# Substitutions in a minibinder against a fatty acid kinase subunit A-like domain

The target was a fatty acid kinase subunit A-like middle domain-containing protein from unclassified Candidatus Omnitrophota, possibly represented here by a single domain. The site comprised a helix and the neighboring strands, which faced the second helix and second strand of a 93-residue minibinder.

Target sequence: MITKYALEFILHSKDSSPEIIKNSLAEFGNGLVVSLDSTQKENCNYRVSMITEDPTLVFDLCSQLGRIRSVKVQEAVV

Starting binder sequence: QVSREEAIRRFEEKVAEYPPSPKDKVAAWLPPGDGDPEASEREENSLIRELLRIAISANEALKSKGKNEYRLRFSAESNDDDWEFFALEFIPQ

In silico complex, binder last:
Amino acid sequence: MITKYALEFILHSKDSSPEIIKNSLAEFGNGLVVSLDSTQKENCNYRVSMITEDPTLVFDLCSQLGRIRSVKVQEAVV
Amino acid sequence: QVSREEAIRRFEEKVAEYPPSPKDKVAAWLPPGDGDPEASEREENSLIRELLRIAISANEALKSKGKNEYRLRFSAESNDDDWEFFALEFIPQ
């Protein structure tokens, strides 16, 4: 049995885009949503959410792109 | 507030409990860097990663033993001053 996790976070990255982030993460989960966080004045903050079996791997991939904040990880409800 | 080492210790203590119980959230305050924002960013990412790794590893161990009475919840929040608050919970289900 493989546990699935709902992962959400804010990624601040100066050299990224929703497309780059989606391409980096697409094979590691389902329900991937990447949007620009328009509430931030810098326009470099991306809200990311997905369901993944390996949230630590996703975190590692995204930490290469920038600062990660507001992380929430939940086990999927049975 | 706590240091990096204390935050790690609290998470390790929490995951060693069985049955897991709700505890007060673990709050970890990153020390001010030497003014290098990139070094502070790497240190913050590194702590979040280590705490997440501890939480996930523990949850996977519970599942491998057939312990499904609780589900994992982890969060890491930062405020405007770059202070971080970490929480680890196992929610009854």
């Amino acid at each position: 049995m493989i546990t699935k996790y709902a992962l959400e976070f804010i990624l601040h990255s100066k050299d990224s885009s929703p497309e780059i982030i989606k391409n980096s993460l697409a094979e590691f989960g389902n329900g991937l949503v990447v949007s620009l966080d328009s509430t931030q004045k810098e326009n470099c903050n991306y809200r990311v959410s997905m369901i993944t079996e390996d949230p630590t791997l996703v975190f590692d991939l995204c930490s290469q792109l920038g600062r990660i904040r507001s992380v929430k990880v939940q086990e999927a409800v049975v | 507030q706590v240091s990096r080492e204390e935050a790690i210790r609290r998470f390790e203590e929490k995951v060693a409990e069985y049955p897991p119980s709700p505890k007060d959230k673990v709050a970890a305050w990153l020390p001010p860097g030497d003014g290098d924002p990139e070094a502070s960013e790497r240190e913050e990412n590194s702590l979040i990663r280590e705490l997440l790794r501890i939480a996930i590893s523990a949850n996977e161990a519970l599942k491998s033993k057939g312990k499904n009475e609780y589900r994992l919840r982890f969060s890491a929040e930062s405020n405007d001053d770059d202070w971080e608050f970490f929480a680890l919970e196992f929610i009854p289900q």

All structures and effects on binding were computed, and none was tested experimentally. Each variant was made from and compared with the working design, the best obtained up to that point. Residues belong to the binder unless assigned to the target.

## Variant 1

Predicted affinity fell sharply following Glu60Tyr + Leu72Asp. Helix residue Glu60 had hydrogen-bonded to target Tyr5, and the backbone of strand residue Leu72 had paired with target Glu75. No reliable pose emerged, although an aspartate near that glutamate could plausibly have been repelled.

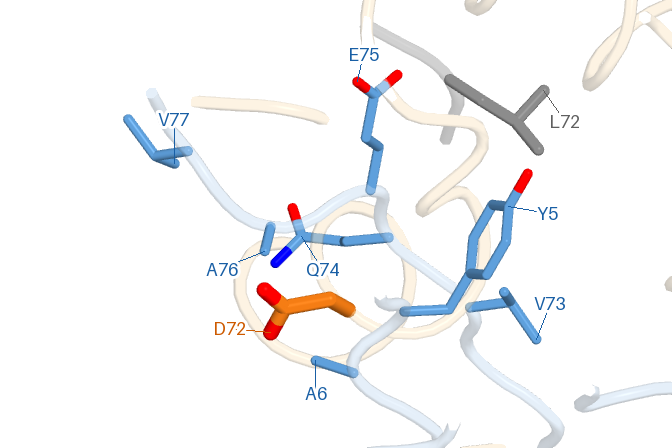
Leu72Asp overlaid on the earlier pose near target Tyr5 and Glu75, with the old side chain gray, the new one orange and target residues blue. Each close-up shows one of several predicted models, with close polar atoms joined by dashes; only those that persist from model to model count as bonds in the text.

## Variant 2

Lys63Ser + Ser78Leu hurt predicted binding. On the helix, serine was too short and uncharged to replace the Lys63 salt bridge to target Glu75. Leu78, on the strand, packed against target Arg69, which Ser78 had only grazed, but apparently did not compensate.

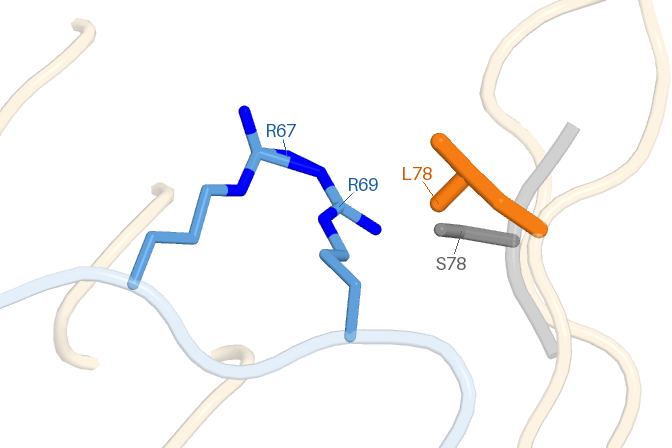
Ser78Leu beside target Arg67 and Arg69.

## Variant 3

For modeled binding, Asn59Arg + Phe74Val was strongly detrimental. Helix position 59 exchanged hydrogen bonds to target Tyr5 and Glu75 for a salt bridge to the latter. Strand position 74 kept its backbone pairing but lost its packing on target Val71 and Val73, suggesting that valine was too small to cover this hydrophobic patch.

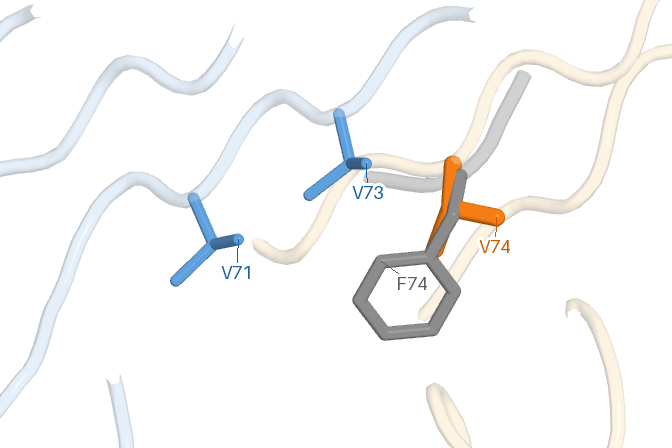
Phe74Val beside target Val71 and Val73.

## Variant 4

Computed affinity was maintained following Asn59Asp + Glu60Arg + Ala61Ser. Asp59, similar in size to asparagine, kept the hydrogen bond to target Tyr5 despite bringing a like charge near target Glu75. Arg60 left that tyrosine for the backbone of target Glu53, perhaps an even exchange. Position 61 remained outside the interface.

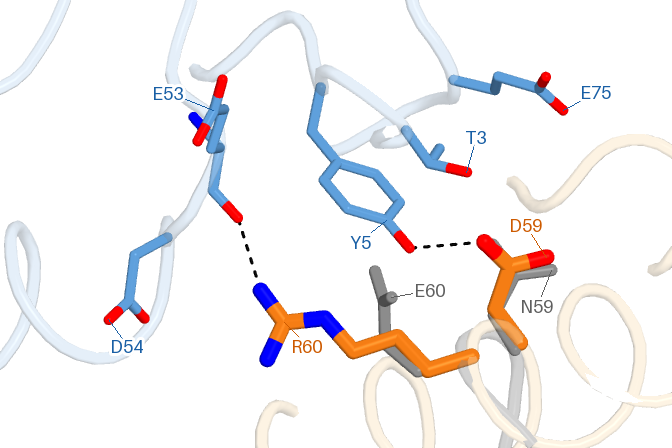
Asn59Asp + Glu60Arg with target Tyr5, Glu53 and Glu75.

## Variant 5

Glu41Asp + Arg71Lys + Phe74Leu weakened predicted binding. Helix position 41 traded a backbone hydrogen bond with target Arg67 for a salt bridge. On the strand, Lys71 lost contact with target Val77, and Leu74 no longer packed on target Val71 or Val73. This reduced nonpolar coverage may have outweighed the new charge pair.

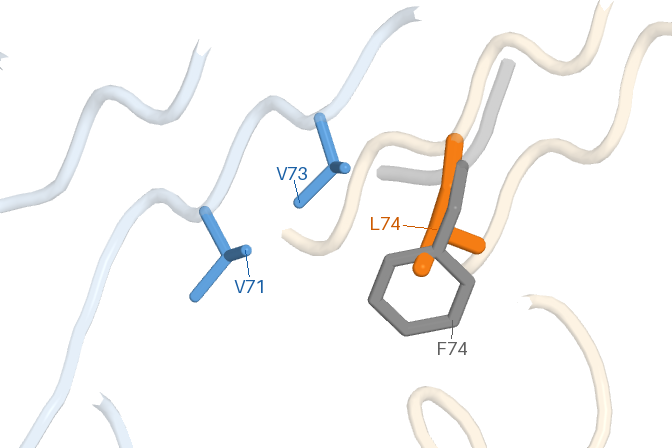
Phe74Leu beside target Val71 and Val73.

## Variant 6

Lys63Met + Ala76Glu was detrimental to predicted binding. Methionine approximated the length of lysine but could not form its salt bridge with target Glu75, again implicating the positive charge. Glu76 retained backbone pairing with target Val71 and added packing on target Arg69, without a net benefit.

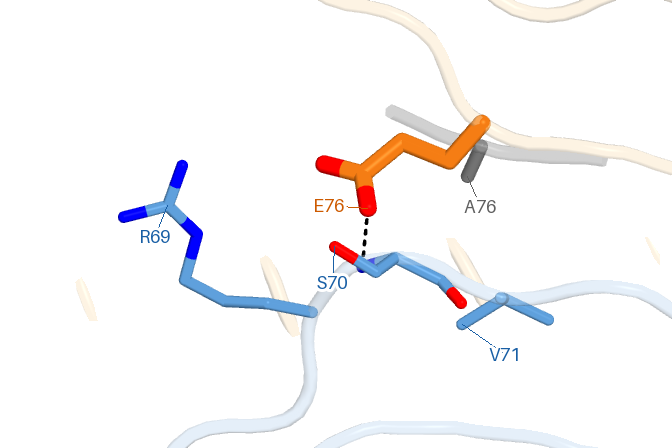
Ala76Glu with target Arg69, Ser70 and Val71.

## Variant 7

Modeled affinity decreased following Asn45Tyr + Phe74Leu + Asp82Gln. On the helix, Tyr45 packed on target Arg67 and Ile68 but lost the asparagine's contact with target Ser63 and its hydrogen bond to the target Gly66 backbone. Leu74 reached target Val73 but not Val71, and Gln82 lay clear of the target. Either of the first two changes could have been responsible.

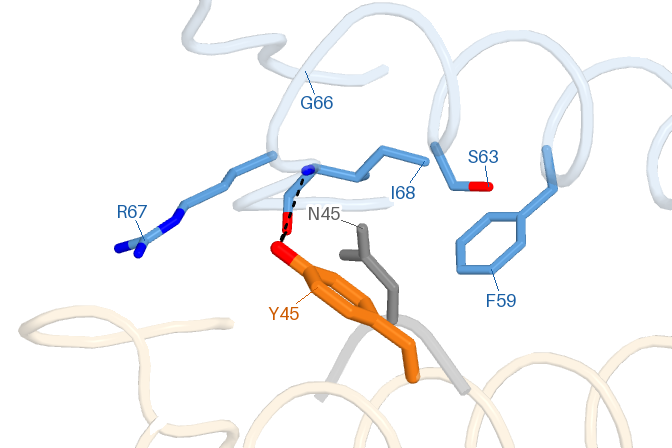
Asn45Tyr with target Ser63, Gly66, Arg67 and Ile68.

## Variant 8

Glu44Gln + Ile48His + Phe74His neither helped nor hurt predicted binding. Helix position 44 lost its salt bridge to target Arg67 but still packed there. His74 contacted only Val73 of the two target valines, while His48, on the helix, kept target Phe59 and added target Val71. The two rings may thus have shared the patch formerly covered by Phe74.

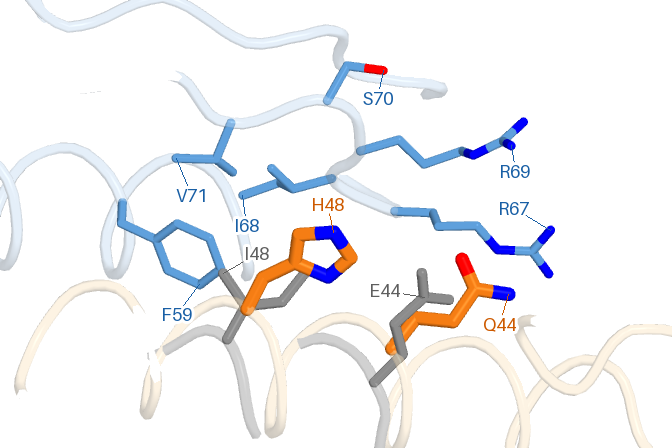
Ile48His + Glu44Gln with target Phe59, Arg67 and Val71.

## Variant 9

In the models, Glu41Met + Arg49Lys + Ile56Met was neutral for binding. Met41 replaced a hydrogen bond with broader packing over target Gly66 and Arg67. Along the helix, Lys49 preserved the salt bridge to target Asp60 but lost packing on target Thr56 and Phe59, while Met56 still covered target Tyr5 and Pro55. Retaining the charge pair and this nonpolar contact apparently sufficed.

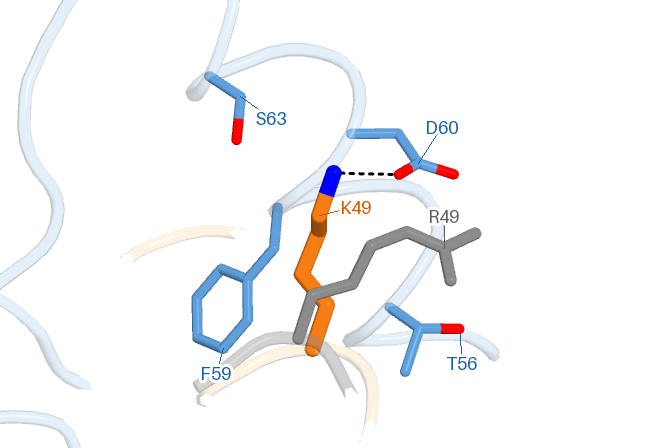
Arg49Lys with target Thr56, Phe59 and Asp60.

## Variant 10

Predicted affinity held steady following Glu41Met + Arg71Phe + Asp82Ala. Met41 again lay against target Gly66 and Arg67. Phe71 gave up target Glu75 but kept target Val77, suggesting that nonpolar contact mattered more than charge here. Ala82 removed only a marginal contact with target Arg67.

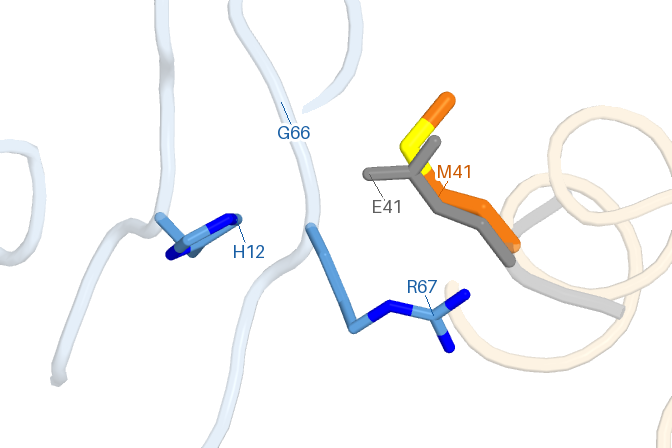
Glu41Met beside target Gly66 and Arg67.

## Variant 11

Gly33Ala + Ala61Val helped predicted binding, and this variant became the working design. Neither loop position 33 nor helix position 61 made a stable target contact before or after, so contacts did not explain the gain. A stiffer loop or better internal packing was possible.

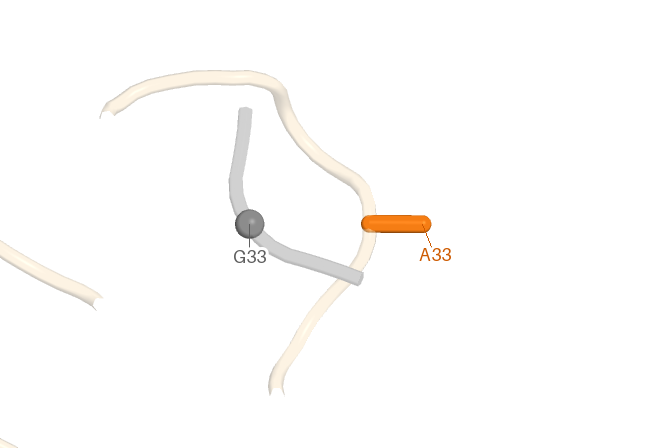
Gly33Ala, with no target residue close enough to be drawn.

## Variant 12

For computed binding, Glu44Gln + Ile56Leu was unfavorable. Gln44 reduced the salt bridge with target Arg67 to a hydrogen bond, although this substitution had been tolerated in variant 8. Leu56 still packed on target Tyr5 and Pro55, but Leu72 lost a hydrogen bond to target Glu75. Leucine's different branching may have subtly altered the fit.

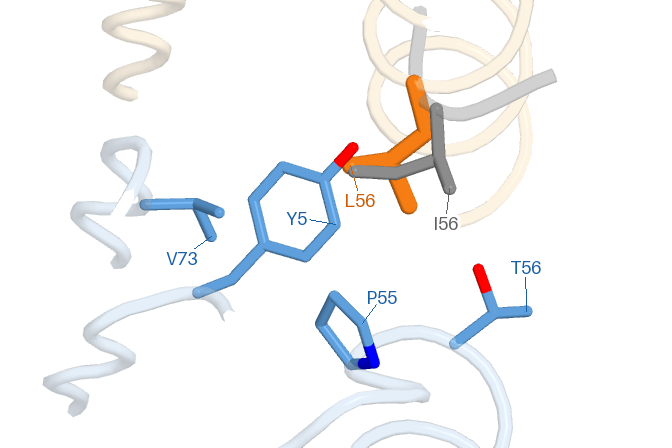
Ile56Leu beside target Tyr5 and Pro55.

## Variant 13

Predicted affinity dropped steeply following Glu41Arg + Asn59Gln + Leu72Pro. Arg41 placed a positive charge against target Arg67, and Gln59 hydrogen-bonded to target Glu75 but no longer to Tyr5. Pro72 lost both the backbone pairing with target Glu75 and the packing on target Tyr5 that Leu72 made in the working design. Proline lacks an amide hydrogen, making disrupted strand pairing a likely contributor.

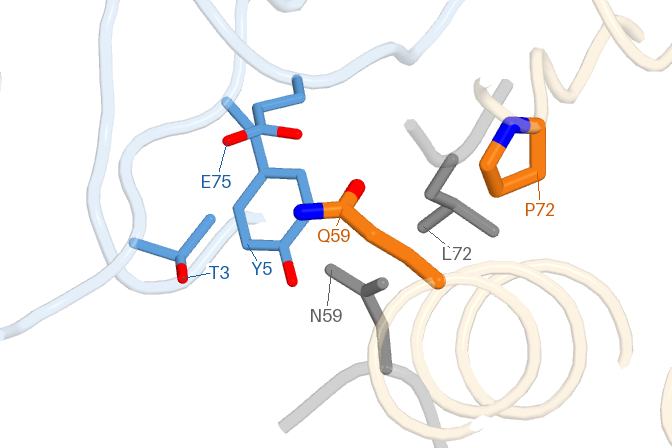
Asn59Gln + Leu72Pro with target Tyr5 and Glu75.

## Variant 14

Glu41Leu + Glu60Gly + Arg71Lys impaired modeled binding. Leu41 packed on target Arg67 without the former hydrogen bond. Gly60 lost the bond to target Tyr5 and, unlike the earlier arginine, offered no replacement; glycine also tends to destabilize helices. Lys71 once more failed to reach target Val77.

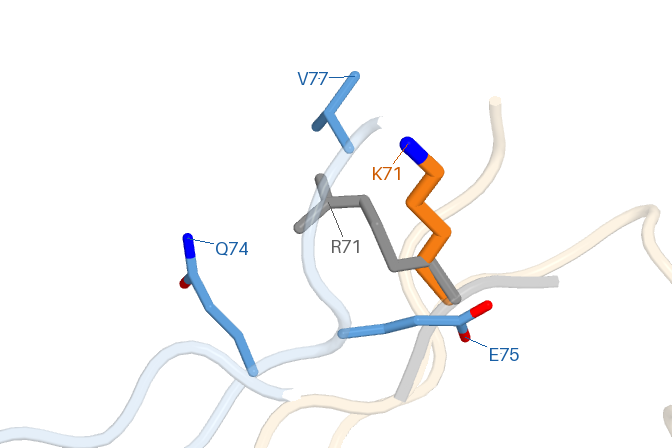
Arg71Lys with target Gln74, Glu75 and Val77.

## Variant 15

Leu72Ala + Arg73Glu + Glu77Ala, all on the second strand, was highly detrimental to predicted binding. Ala72 lost its contacts with target Tyr5 and Glu75, and Phe74 ceased to pack on target Val73. Glu73 still contacted target Gln74, and position 77 remained marginal. The leucine side chain may therefore have helped seat the strand.

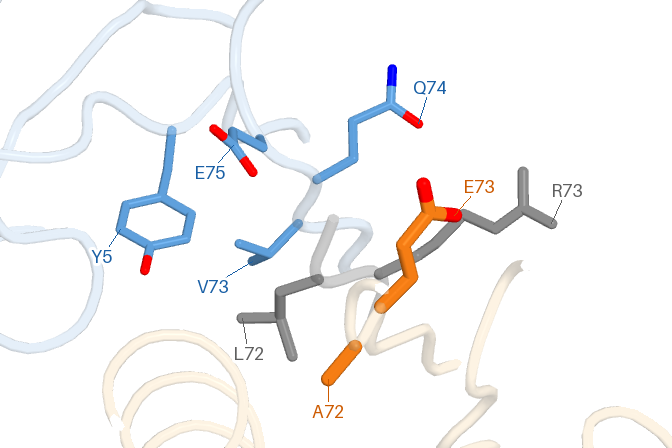
Leu72Ala + Arg73Glu with target Tyr5, Gln74 and Glu75.

## Variant 16

Computed affinity decreased greatly following Leu52Lys + Ala76Val. Helix residue Leu52 had sat among target Pro55, Phe59 and Val73, while Ala76 had paired with the target Val71 backbone. The variant could not be placed reliably, but burying a charge in that hydrophobic cluster would probably have been costly.

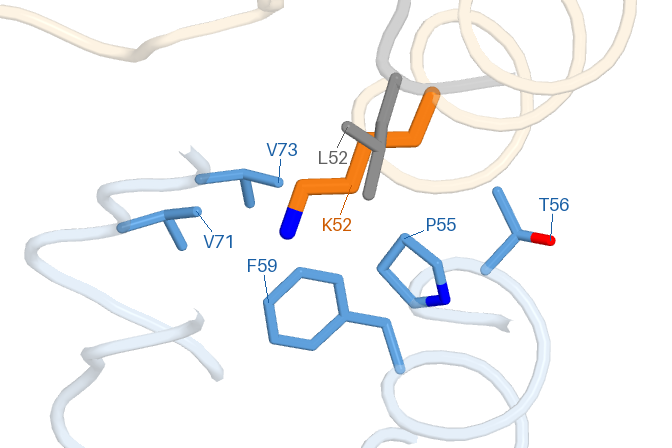
Leu52Lys overlaid on the earlier pose near target Pro55, Phe59 and Val73.

## Variant 17

Lys63Phe + Phe74Pro severely hurt predicted binding. No dependable pose was obtained, so the cause could only be inferred. Phenylalanine could not reproduce the salt bridge to target Glu75, and proline would be expected to disrupt both backbone pairing with target Val73 and coverage of the valine patch.

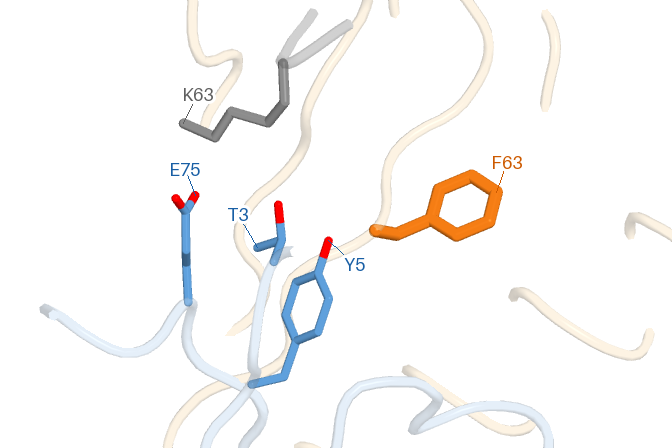
Lys63Phe overlaid on the earlier pose near target Thr3, Tyr5 and Glu75.

## Variant 18

For predicted binding, Lys25Leu + Glu41Thr + Glu84Ile was beneficial, and this variant became the working design. Thr41 kept the packing on target Arg67 but lost the backbone hydrogen bond. Positions 25 and 84, on the first and third strands, stayed outside the interface. Contacts did not account for the gain, though the new hydrophobic residues might have stabilized the binder's sheet.

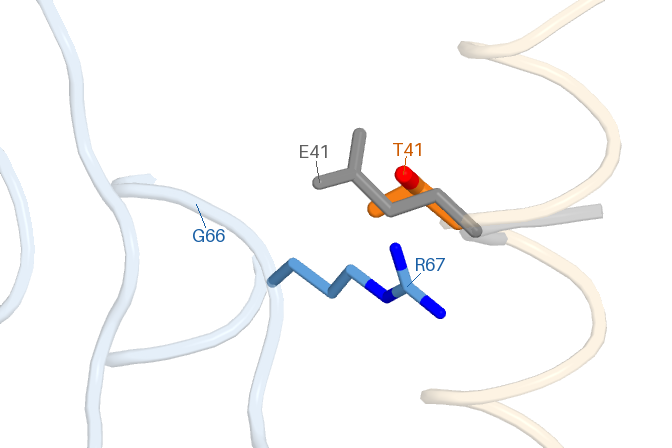
Glu41Thr beside target Gly66 and Arg67.

## Variant 19

Modeled affinity declined following Arg4Ala + Ile56Leu + Leu72Met. Position 4, on the first helix, remained away from the target, and Leu56 still contacted target Tyr5 and Pro55. Met72 added packing on target Tyr5 and Val73 and kept its backbone pairing, but lost a further hydrogen bond to target Glu75. Asn45 and Arg49 both lost packing on target Ser63, suggesting a shifted helix.

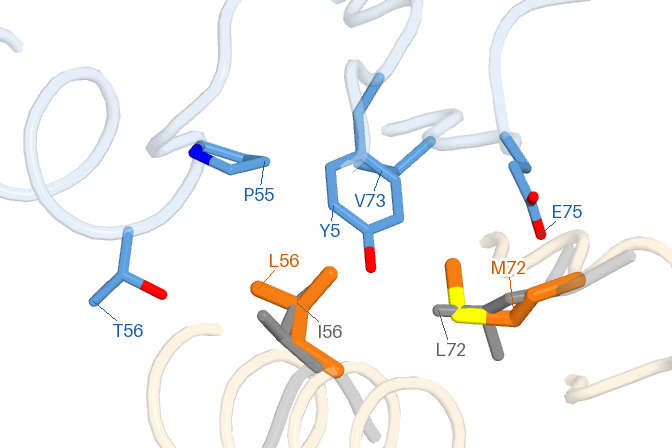
Leu72Met + Ile56Leu with target Tyr5, Pro55, Val73 and Glu75.

## Final design and preferences of the target

Variant 18 was the best overall, carrying Lys25Leu + Gly33Ala + Glu41Thr + Ala61Val + Glu84Ile. It was predicted to bind better than the starting design, with a confidently modeled interface. Among the substituted residues, only Thr41 contacted the target.

Final binder sequence: QVSREEAIRRFEEKVAEYPPSPKDLVAAWLPPADGDPEASTREENSLIRELLRIAISANEVLKSKGKNEYRLRFSAESNDDDWIFFALEFIPQ

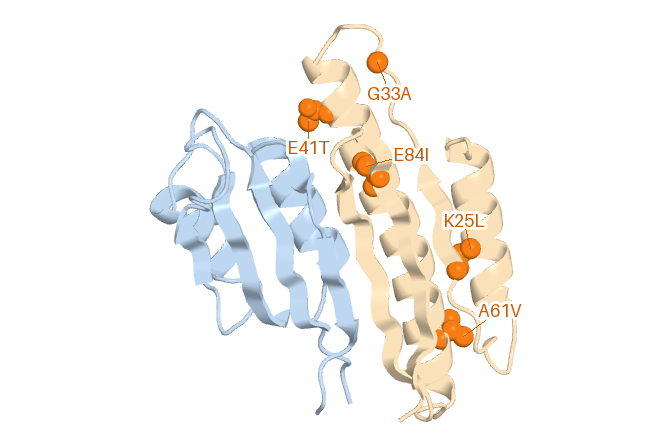
The final complex, with the target pale blue, the binder pale orange and side chains differing from the start as orange spheres.

Because substitutions were always combined, preferences at individual positions remained inferences. The predictions favored a strand paired with the target through the backbones of positions 72, 74 and 76, with leucine at 72 and a flat ring at 74 over the target valines. Arginine or phenylalanine at 71 preserved contact with target Val77. On the helix, they favored leucine at 52 against target Pro55, Phe59 and Val73, and isoleucine or methionine at 56 against target Tyr5 and Pro55.

Around this core, the models favored positive charges at 49 and 63, facing target Asp60 and Glu75, respectively. Asn45 suited the target backbone at Gly66 and Ile68, and a short polar residue at 59 suited target Tyr5. Positions 41, 44 and 60 accepted some variation, and changes outside the interface could improve predicted binding.

The predictions argued against proline in the paired strand, charge at 52, alanine or aspartate at 72, valine or leucine at 74, leucine at 56, lysine at 71, longer side chains at 59 and loss of the positive charge at 63.